# Point mutations in a minibinder against a flavin reductase

The target is a flavin reductase from Micromonospora arborensis.

Target sequence: MTGTDVLTTWPTSSAYRSAARTFASGVTVVSTRYRGQVEAKTVSAFCSLSLEPAMVSVAIGTNSPLIWAIRSTRRFGISVLHDSQPDVSRHFARSAADRPDETLPDFVDTGGTPVLADCLSWFTCELAAAVPAGDHQILIGHVTDVETRPGRPLIHHGGGYRCLGPDLETTT

Starting binder sequence: SYSEEEKKEIKKEMVKLVNAIFDMLDKGLITDEELEEFIEIQMEYKDKEAEAIKAVPDYVKEYLKNQ

Predicted structure:
């Protein structure tokens, strides 16, 4: 390998995805209302970022229309999905043009920001920053409101959806 | 209809154009009016990336050439 070859090497997409899929995550739907229409996308790259001030981040593909909608509205909602909602996750993982004509989940506007009416929890956010990172952008949000409800989360792991198992027994 | 290879190339080109716009924005090279115009183009051609690329203003493409 020459010195010029070192500048362009990184893992294959397959190797990268295989490693990344071992990290279990919850699943969210990120949404905004642009010119009267809800723009929404399934996002598993959510991070609770800061307590004071309350901040979160989400990573969204650079080519997603949702980025442009949020750039315009400066606001977005994040809805954490129940383990009963893998179909909601699949629906919003598709581009809007590819979504089947099926019963759509309801959105409700909270402080001018759409969130799913039925979800485990939601956050409403003002856009604080957008940071380009390869083929994604990290959207950083100031959290303006939250709500949590009873239930268990939808888990994404190994390229599939899972439920939480029983709590582990402790030895202490 | 586009082949899988053509779709892959279209997506790569769109990523480059979008990242260029954000780089220009960070450097203060885009006015607020230019940014809003670009947002409107992107929302009009959402899920139509080949058409969106054609609608990108020449100043973005020229910026990419000089990078």
């Amino acid at each position: 390998m020459t010195g010029t070859d070192v500048l362009t090497t990184w893992p294959t997409s397959s190797a990268y995805r295989s490693a990344a899929r071992t990290f279990a995550s919850g699943v969210t739907v990120v949404s905004t209302r642009y010119r009267g229409q809800v723009e929404a996308k399934t996002v598993s790259a959510f991070c609770s970022l800061s307590l004071e001030p309350a901040m979160v981040s989400v990573a969204i593909g650079t080519n997603s229309p949702l980025i442009w909608a949020i750039r315009s509205t400066r606001r977005f909602g994040i809805s954490v999905l129940h383990d009963s909602q893998p179909d909601v996750s699949r629906h919003f993982a598709r581009s809007a043009a590819d979504r089947p004509d099926e019963t759509l989940p309801d959105f409700v506007d909270t402080g001018g920001t759409p969130v799913l009416a039925d979800c485990l929890s939601w956050f409403t956010c003002e856009l604080a920053a957008a940071v380009p990172a390869g083929d994604h952008q990290i959207l950083i949000g100031h959290v303006t409101d939250v709500e949590t409800r009873p239930g268990r989360p939808l888990i994404h792991h190994g390229g599939g959806y899972r439920c939480l198992g029983p709590d582990l027994e402790t030895t202490t | 209809s586009y082949s899988e290879e053509e779709k892959k190339e279209i997506k790569k080109e769109m990523v480059k154009l979008v990242n260029a716009i954000f780089d220009m924005l960070d450097k203060g090279l885009i006015t607020d009016e230019e940014l809003e115009e670009f947002i409107e183009i992107q929302m009009e051609y959402k899920d139509k990336e080949a058409e969106a690329i054609k609608a990108v203003p020449d100043y973005v493409k020229e910026y990419l050439k000089n990078q």

No binding measurement supports what follows: structures and outcomes alike are computed predictions.

## Step 1. E40→Y

Binder E40, in helix 2, forms a salt bridge with target R35. With E40→Y, predicted affinity is essentially unchanged. The tyrosine rests against R35, so packing along the arginine may make up for the lost charge pair. The starting design remains the parent sequence, the best design so far and the one on which the next mutation is made.

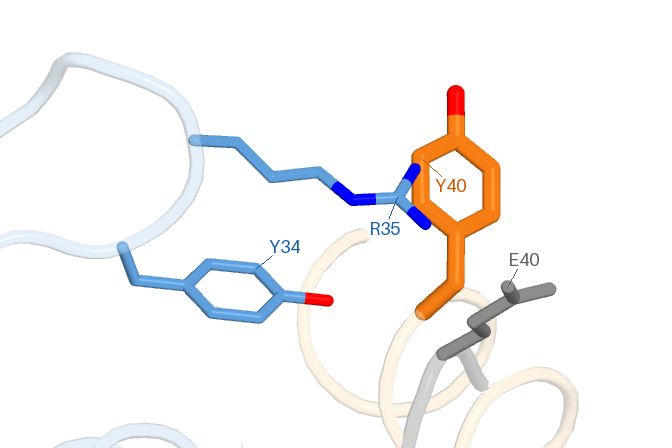
Binder E40→Y beside target Y34 and R35, with the old side chain in gray, the new one in orange and target residues in blue. These views use one predicted model apiece and draw its polar contacts as dashes; only those that persist from model to model count as bonds in the text.

## Step 2. Q42→V

Q42→V replaces a helix 2 glutamine that lies against target W68. The variant is predicted to bind more weakly. Valine still touches W68, and binder E36 gains a hydrogen bond to target S72. However, binder M43 leaves W68, and binder N19 and E49 lose their hydrogen bonds to the target G134 backbone and N63, respectively. A short, branched side chain here may shift how the helices sit. Q42 is retained.

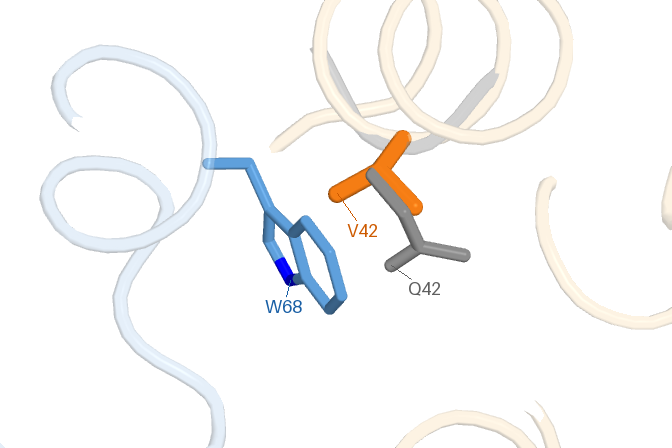
Binder Q42→V next to target W68.

## Step 3. F38→Y

Binder F38, also in helix 2, contacts target W68, and F38→Y adds a hydroxyl to its ring. The predicted effect is neutral. Tyrosine keeps the contact, and binder I21 now reaches W68 as well. The ring probably supplies what matters, with the hydroxyl finding no evident partner. The parent sequence keeps F38.

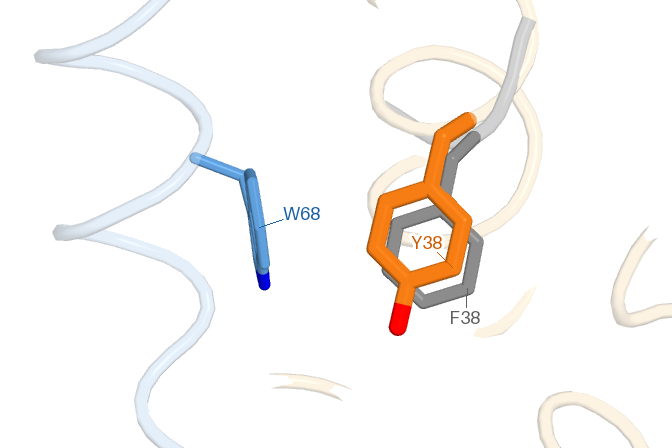
Binder F38→Y shown with target W68.

## Step 4. I39→L

In helix 2, binder I39 nestles against W68, R71 and S72 on a target helix. I39→L preserves its size and hydrophobicity but moves the branch point outward. Predicted affinity is lower. The leucine cannot be placed reliably in the model, so no contacts are available to explain the result. The mutation is dropped.

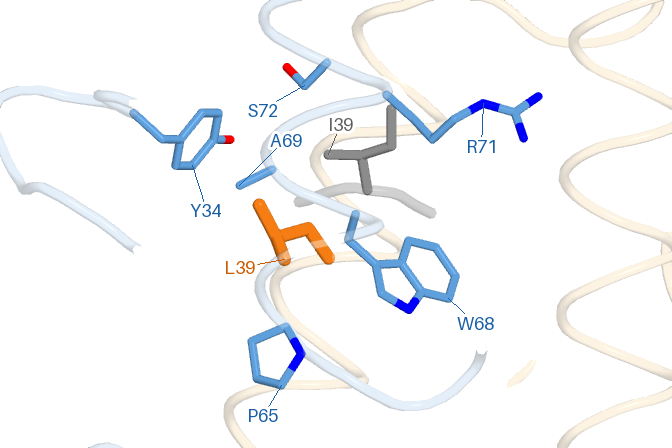
Binder I39→L among target Y34, P65, W68, A69, R71 and S72.

## Step 5. E49→N

E49→N shortens and neutralizes a helix 3 side chain that hydrogen-bonds to target N63. The predicted effect is negative. Asparagine only grazes N63, which suggests that it is too short to hold the bond. Contacts also shift elsewhere: binder M43 loses target W68 and A69, and binder I39 loses target R71, while binder D26 pairs with R71 and binder I21 and L35 meet W68. The cause may therefore be more than local. E49 stays.

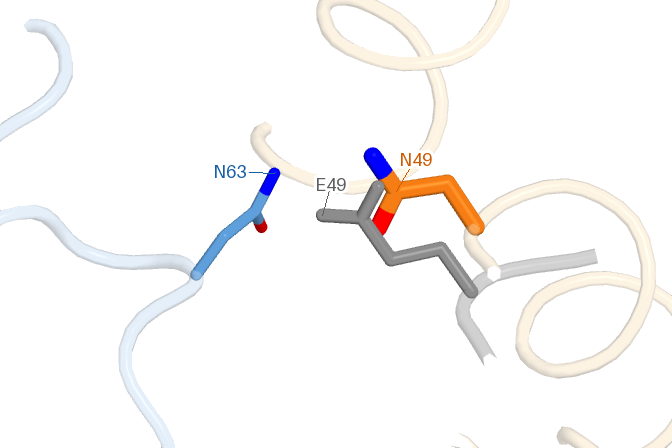
Binder E49→N near target N63.

## Step 6. V18→N

Binder V18, in helix 1, sits against target T62 and W68. V18→N introduces a polar amide of similar size, and predicted affinity is higher. Asparagine keeps those contacts and adds a hydrogen bond to target N63, which probably suits this polar loop better than a purely hydrophobic side chain does.

Among other shifts, binder I21 gains target W68, binder I39 trades target R71 for Y34, and binder D47 bonds to the backbone of target A96. Binder E49 no longer bonds to N63. V18→N enters the parent sequence.

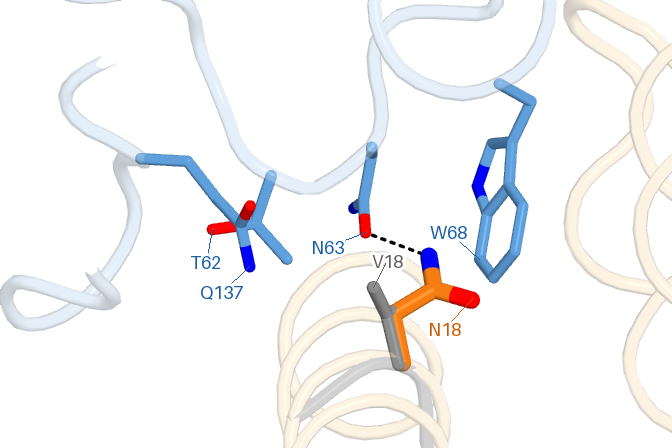
Binder V18→N with target T62, N63, W68 and Q137.

## Step 7. L25→V

L25→V trims a helix 1 leucine that only brushes target R71. The variant is predicted to bind about as tightly as the parent sequence. Valine makes no consistent contact with the target, and the leucine's marginal one apparently contributes little. L25 is kept.

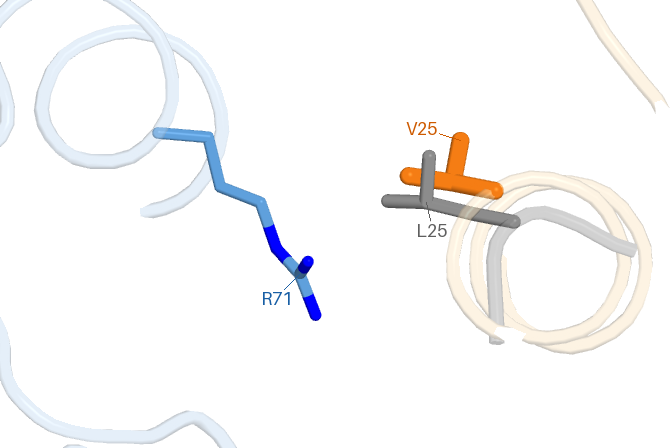
Binder L25→V beside target R71.

## Step 8. N18→Q

Binder N18 touches target T62 and W68 and hydrogen-bonds to target N63. N18→Q keeps the amide but extends it by a methylene group. This variant is predicted to bind more weakly. Glutamine still meets T62 and W68 but makes no bond to N63, which also loses its backbone hydrogen bonds with binder K11 and V15 and its packing with binder M14. The longer side chain seems to displace helix 1 from the loop, and gains elsewhere do not compensate. N18 remains.

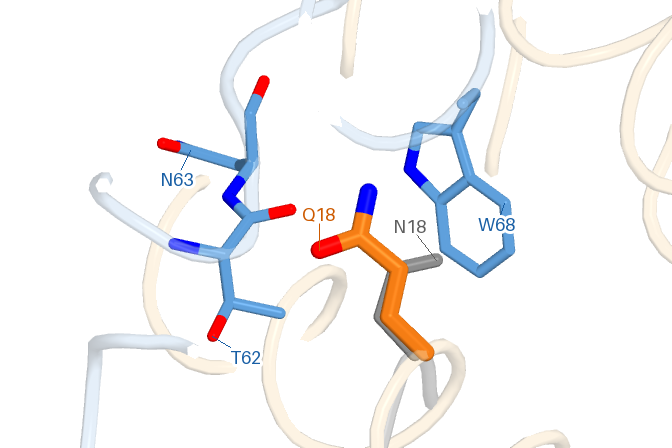
Binder N18→Q alongside target T62, N63 and W68.

## Step 9. Q42→V

Q42→V is now made in the parent sequence carrying N18, where binder Q42 still leans on target W68. Predicted affinity is again lower. Valine maintains contact with W68, while binder F22 exchanges target I67 for P132. The accompanying shifts differ from those in step 2, so the contacts offer no common explanation. Valine's shorter reach or its low helix propensity could account for both results. The mutation is not carried forward.

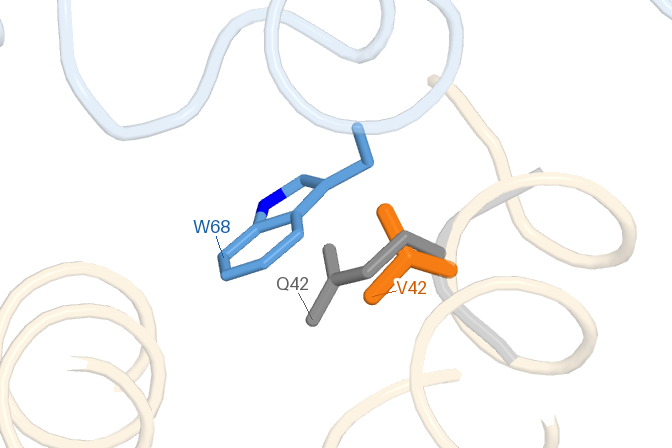
Binder Q42→V and target W68.

## Step 10. I39→Q

In the current parent sequence, binder I39 contacts target Y34, W68 and S72. I39→Q substitutes a longer, polar side chain, with a negative predicted effect. Glutamine stays against W68 and S72 but loses Y34. A flexible amide is probably a poorer match for these aromatic neighbors than a compact hydrocarbon. The parent sequence is unchanged.

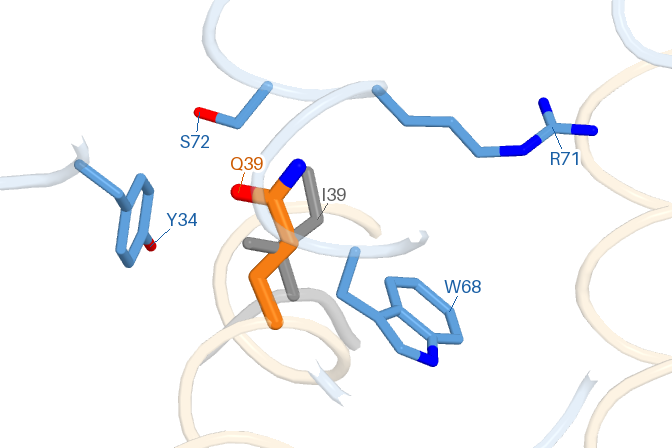
Binder I39→Q with target Y34, W68, R71 and S72.

## Step 11. N18→I

N18→I puts a hydrophobic residue where binder N18 bonds to target N63 and touches target T62 and W68. Predicted affinity is lower than that of the parent sequence. Isoleucine preserves the packing but cannot make the side-chain hydrogen bond. The backbone bonds linking binder K11 and V15 to N63 also vanish, and binder F38 loses W68. Together with the valine and glutamine results, this suggests that the site favors a side chain both short and polar. N18 is retained.

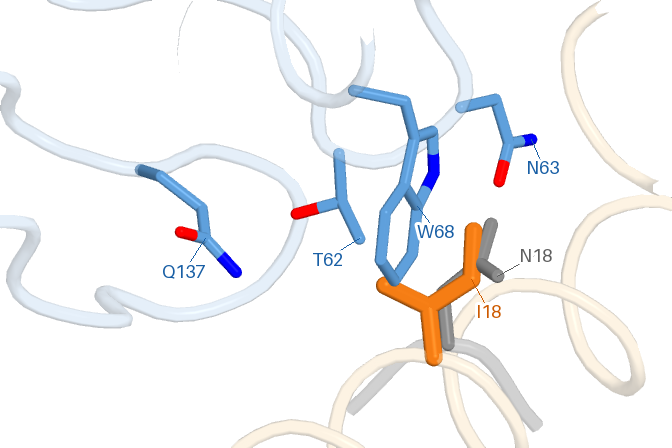
Binder N18→I among target T62, N63, W68 and Q137.

## Step 12. K11→R

Binder K11, in helix 1, engages target N63 through a backbone hydrogen bond. K11→R leaves predicted affinity about the same. Arginine makes the same bond, as might be expected of an interaction that does not use the binder's side chain. The parent sequence keeps K11.

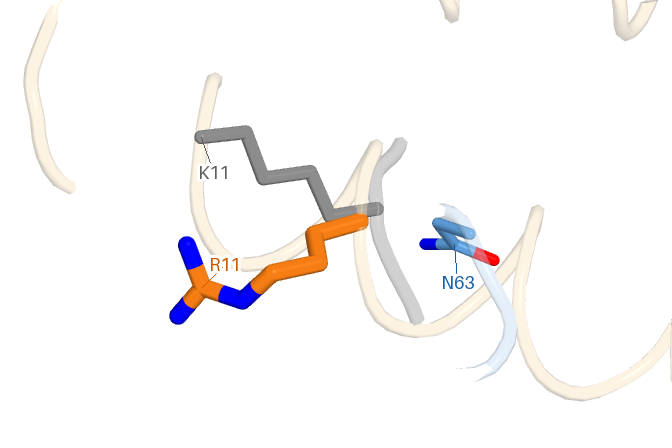
Binder K11→R near target N63.

## Step 13. I39→V

I39→V removes a methyl group from the binder residue lying against target Y34, W68 and S72. The variant is predicted to bind more tightly. Valine holds Y34 and W68 and gives up S72. Binder E36 now hydrogen-bonds to target Y34 and S72, and binder D26 forms a salt bridge with target R71.

The smaller side chain may let these polar groups approach while still covering the aromatic surface. Valine also shares isoleucine's branching at the β-carbon, which leucine and glutamine lack. I39→V joins V18→N in the parent sequence.

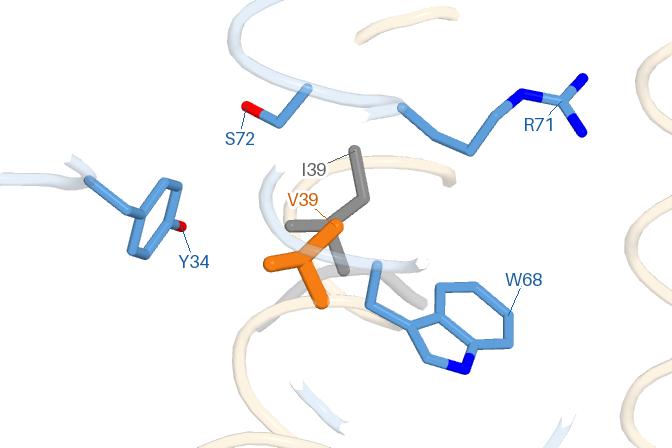
Binder I39→V beside target Y34, W68, R71 and S72.

## Step 14. M43→D

Binder M43 extends from helix 2 into a patch formed by target Y34, E39, P65 and A69. M43→D makes it short and negatively charged. Predicted affinity is much lower. Aspartate holds no stable target contact, and helix 1 is affected too: binder K11 and V15 lose their bonds to target N63, and binder N18 loses one to the target T62 backbone. Lost hydrophobic packing, perhaps compounded by repulsion from target E39, likely unsettles the wider interface. M43 stays.

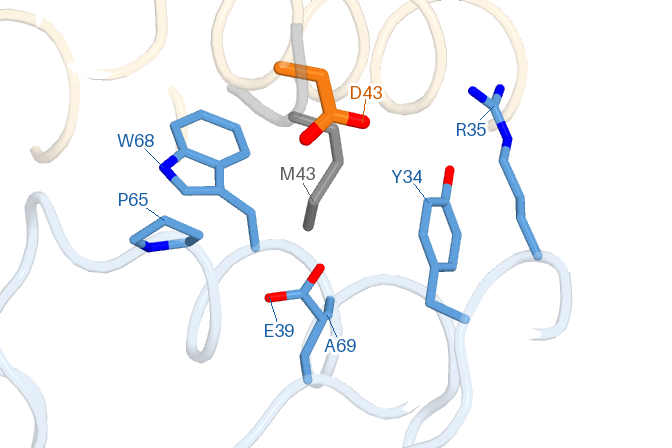
Binder M43→D with target Y34, R35, E39, P65, W68 and A69.

## Step 15. D47→E

Binder D47, in the loop after helix 2, rests against target A97. D47→E lengthens the side chain without altering its charge, and the predicted effect is positive. Glutamate touches target S95 as well as A97, although binder N18 loses its packing against target T62. The added reach plausibly gives a better fit at this edge of the site, since no new salt bridge appears. D47→E is added to the parent sequence.

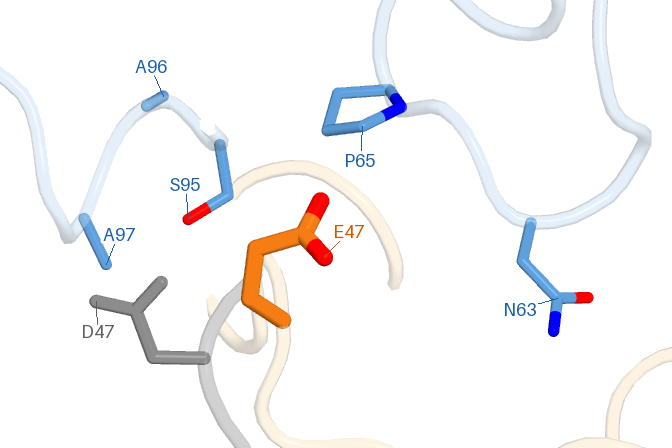
Binder D47→E alongside target N63, P65, S95, A96 and A97.

## Step 16. E49→N

E49→N is made in a parent sequence where binder E49 has no persistent target contact. Predicted affinity shows no clear change. Asparagine lightly skims target N63. Binder K46 gains target A96 and A97 but loses its salt bridge to target E39, and other gains and losses appear to balance. The contrast with step 5 may arise because E49 has no hydrogen bond left to lose, N63 now being bonded to binder N18. The mutation is not adopted.

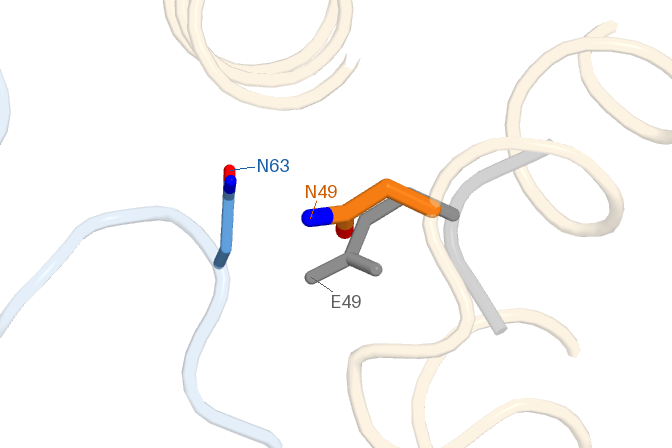
Binder E49→N shown with target N63.

## The final design and what the predictions favor

The best design is V18→N + I39→V + D47→E. It is predicted to bind much more tightly than the starting design, and its interface is modelled with confidence.

Final binder sequence: SYSEEEKKEIKKEMVKLNNAIFDMLDKGLITDEELEEFVEIQMEYKEKEAEAIKAVPDYVKEYLKNQ

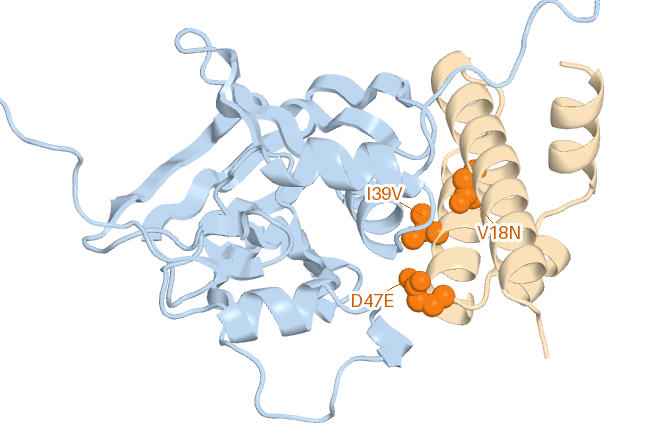
The whole final complex, with the target in pale blue, the binder in pale orange and the side chains changed by V18→N + I39→V + D47→E as orange spheres.

The predictions favor a binder that covers the nonpolar surface around target Y34, P65, W68 and A69. Binder I21, F22, F38, V39 and Q42 gather around W68, while binder M43 fills the adjoining patch. Position 39 does best with a small, β-branched hydrophobic side chain, position 38 accepts phenylalanine or tyrosine, and position 42 prefers glutamine to valine. Position 43 appears to need a long nonpolar residue, though aspartate is the only alternative tried.

At the target T62–N63 loop, the predictions favor a short amide at binder position 18, supported by backbone hydrogen bonds from binder positions 11 and 15. Around the rim, binder D26 pairs with target R71, binder E36 and E40 with target R35, and binder K46 with target E39, while glutamate at binder position 47 reaches target S95 and A97. Binder positions 11, 25 and 40 tolerate the substitutions tried.

The changes to avoid in the binder, according to the predictions, are glutamine or isoleucine at 18, leucine or glutamine at 39, valine at 42, asparagine at 49 while E49 still bonds to target N63, and above all aspartate at 43.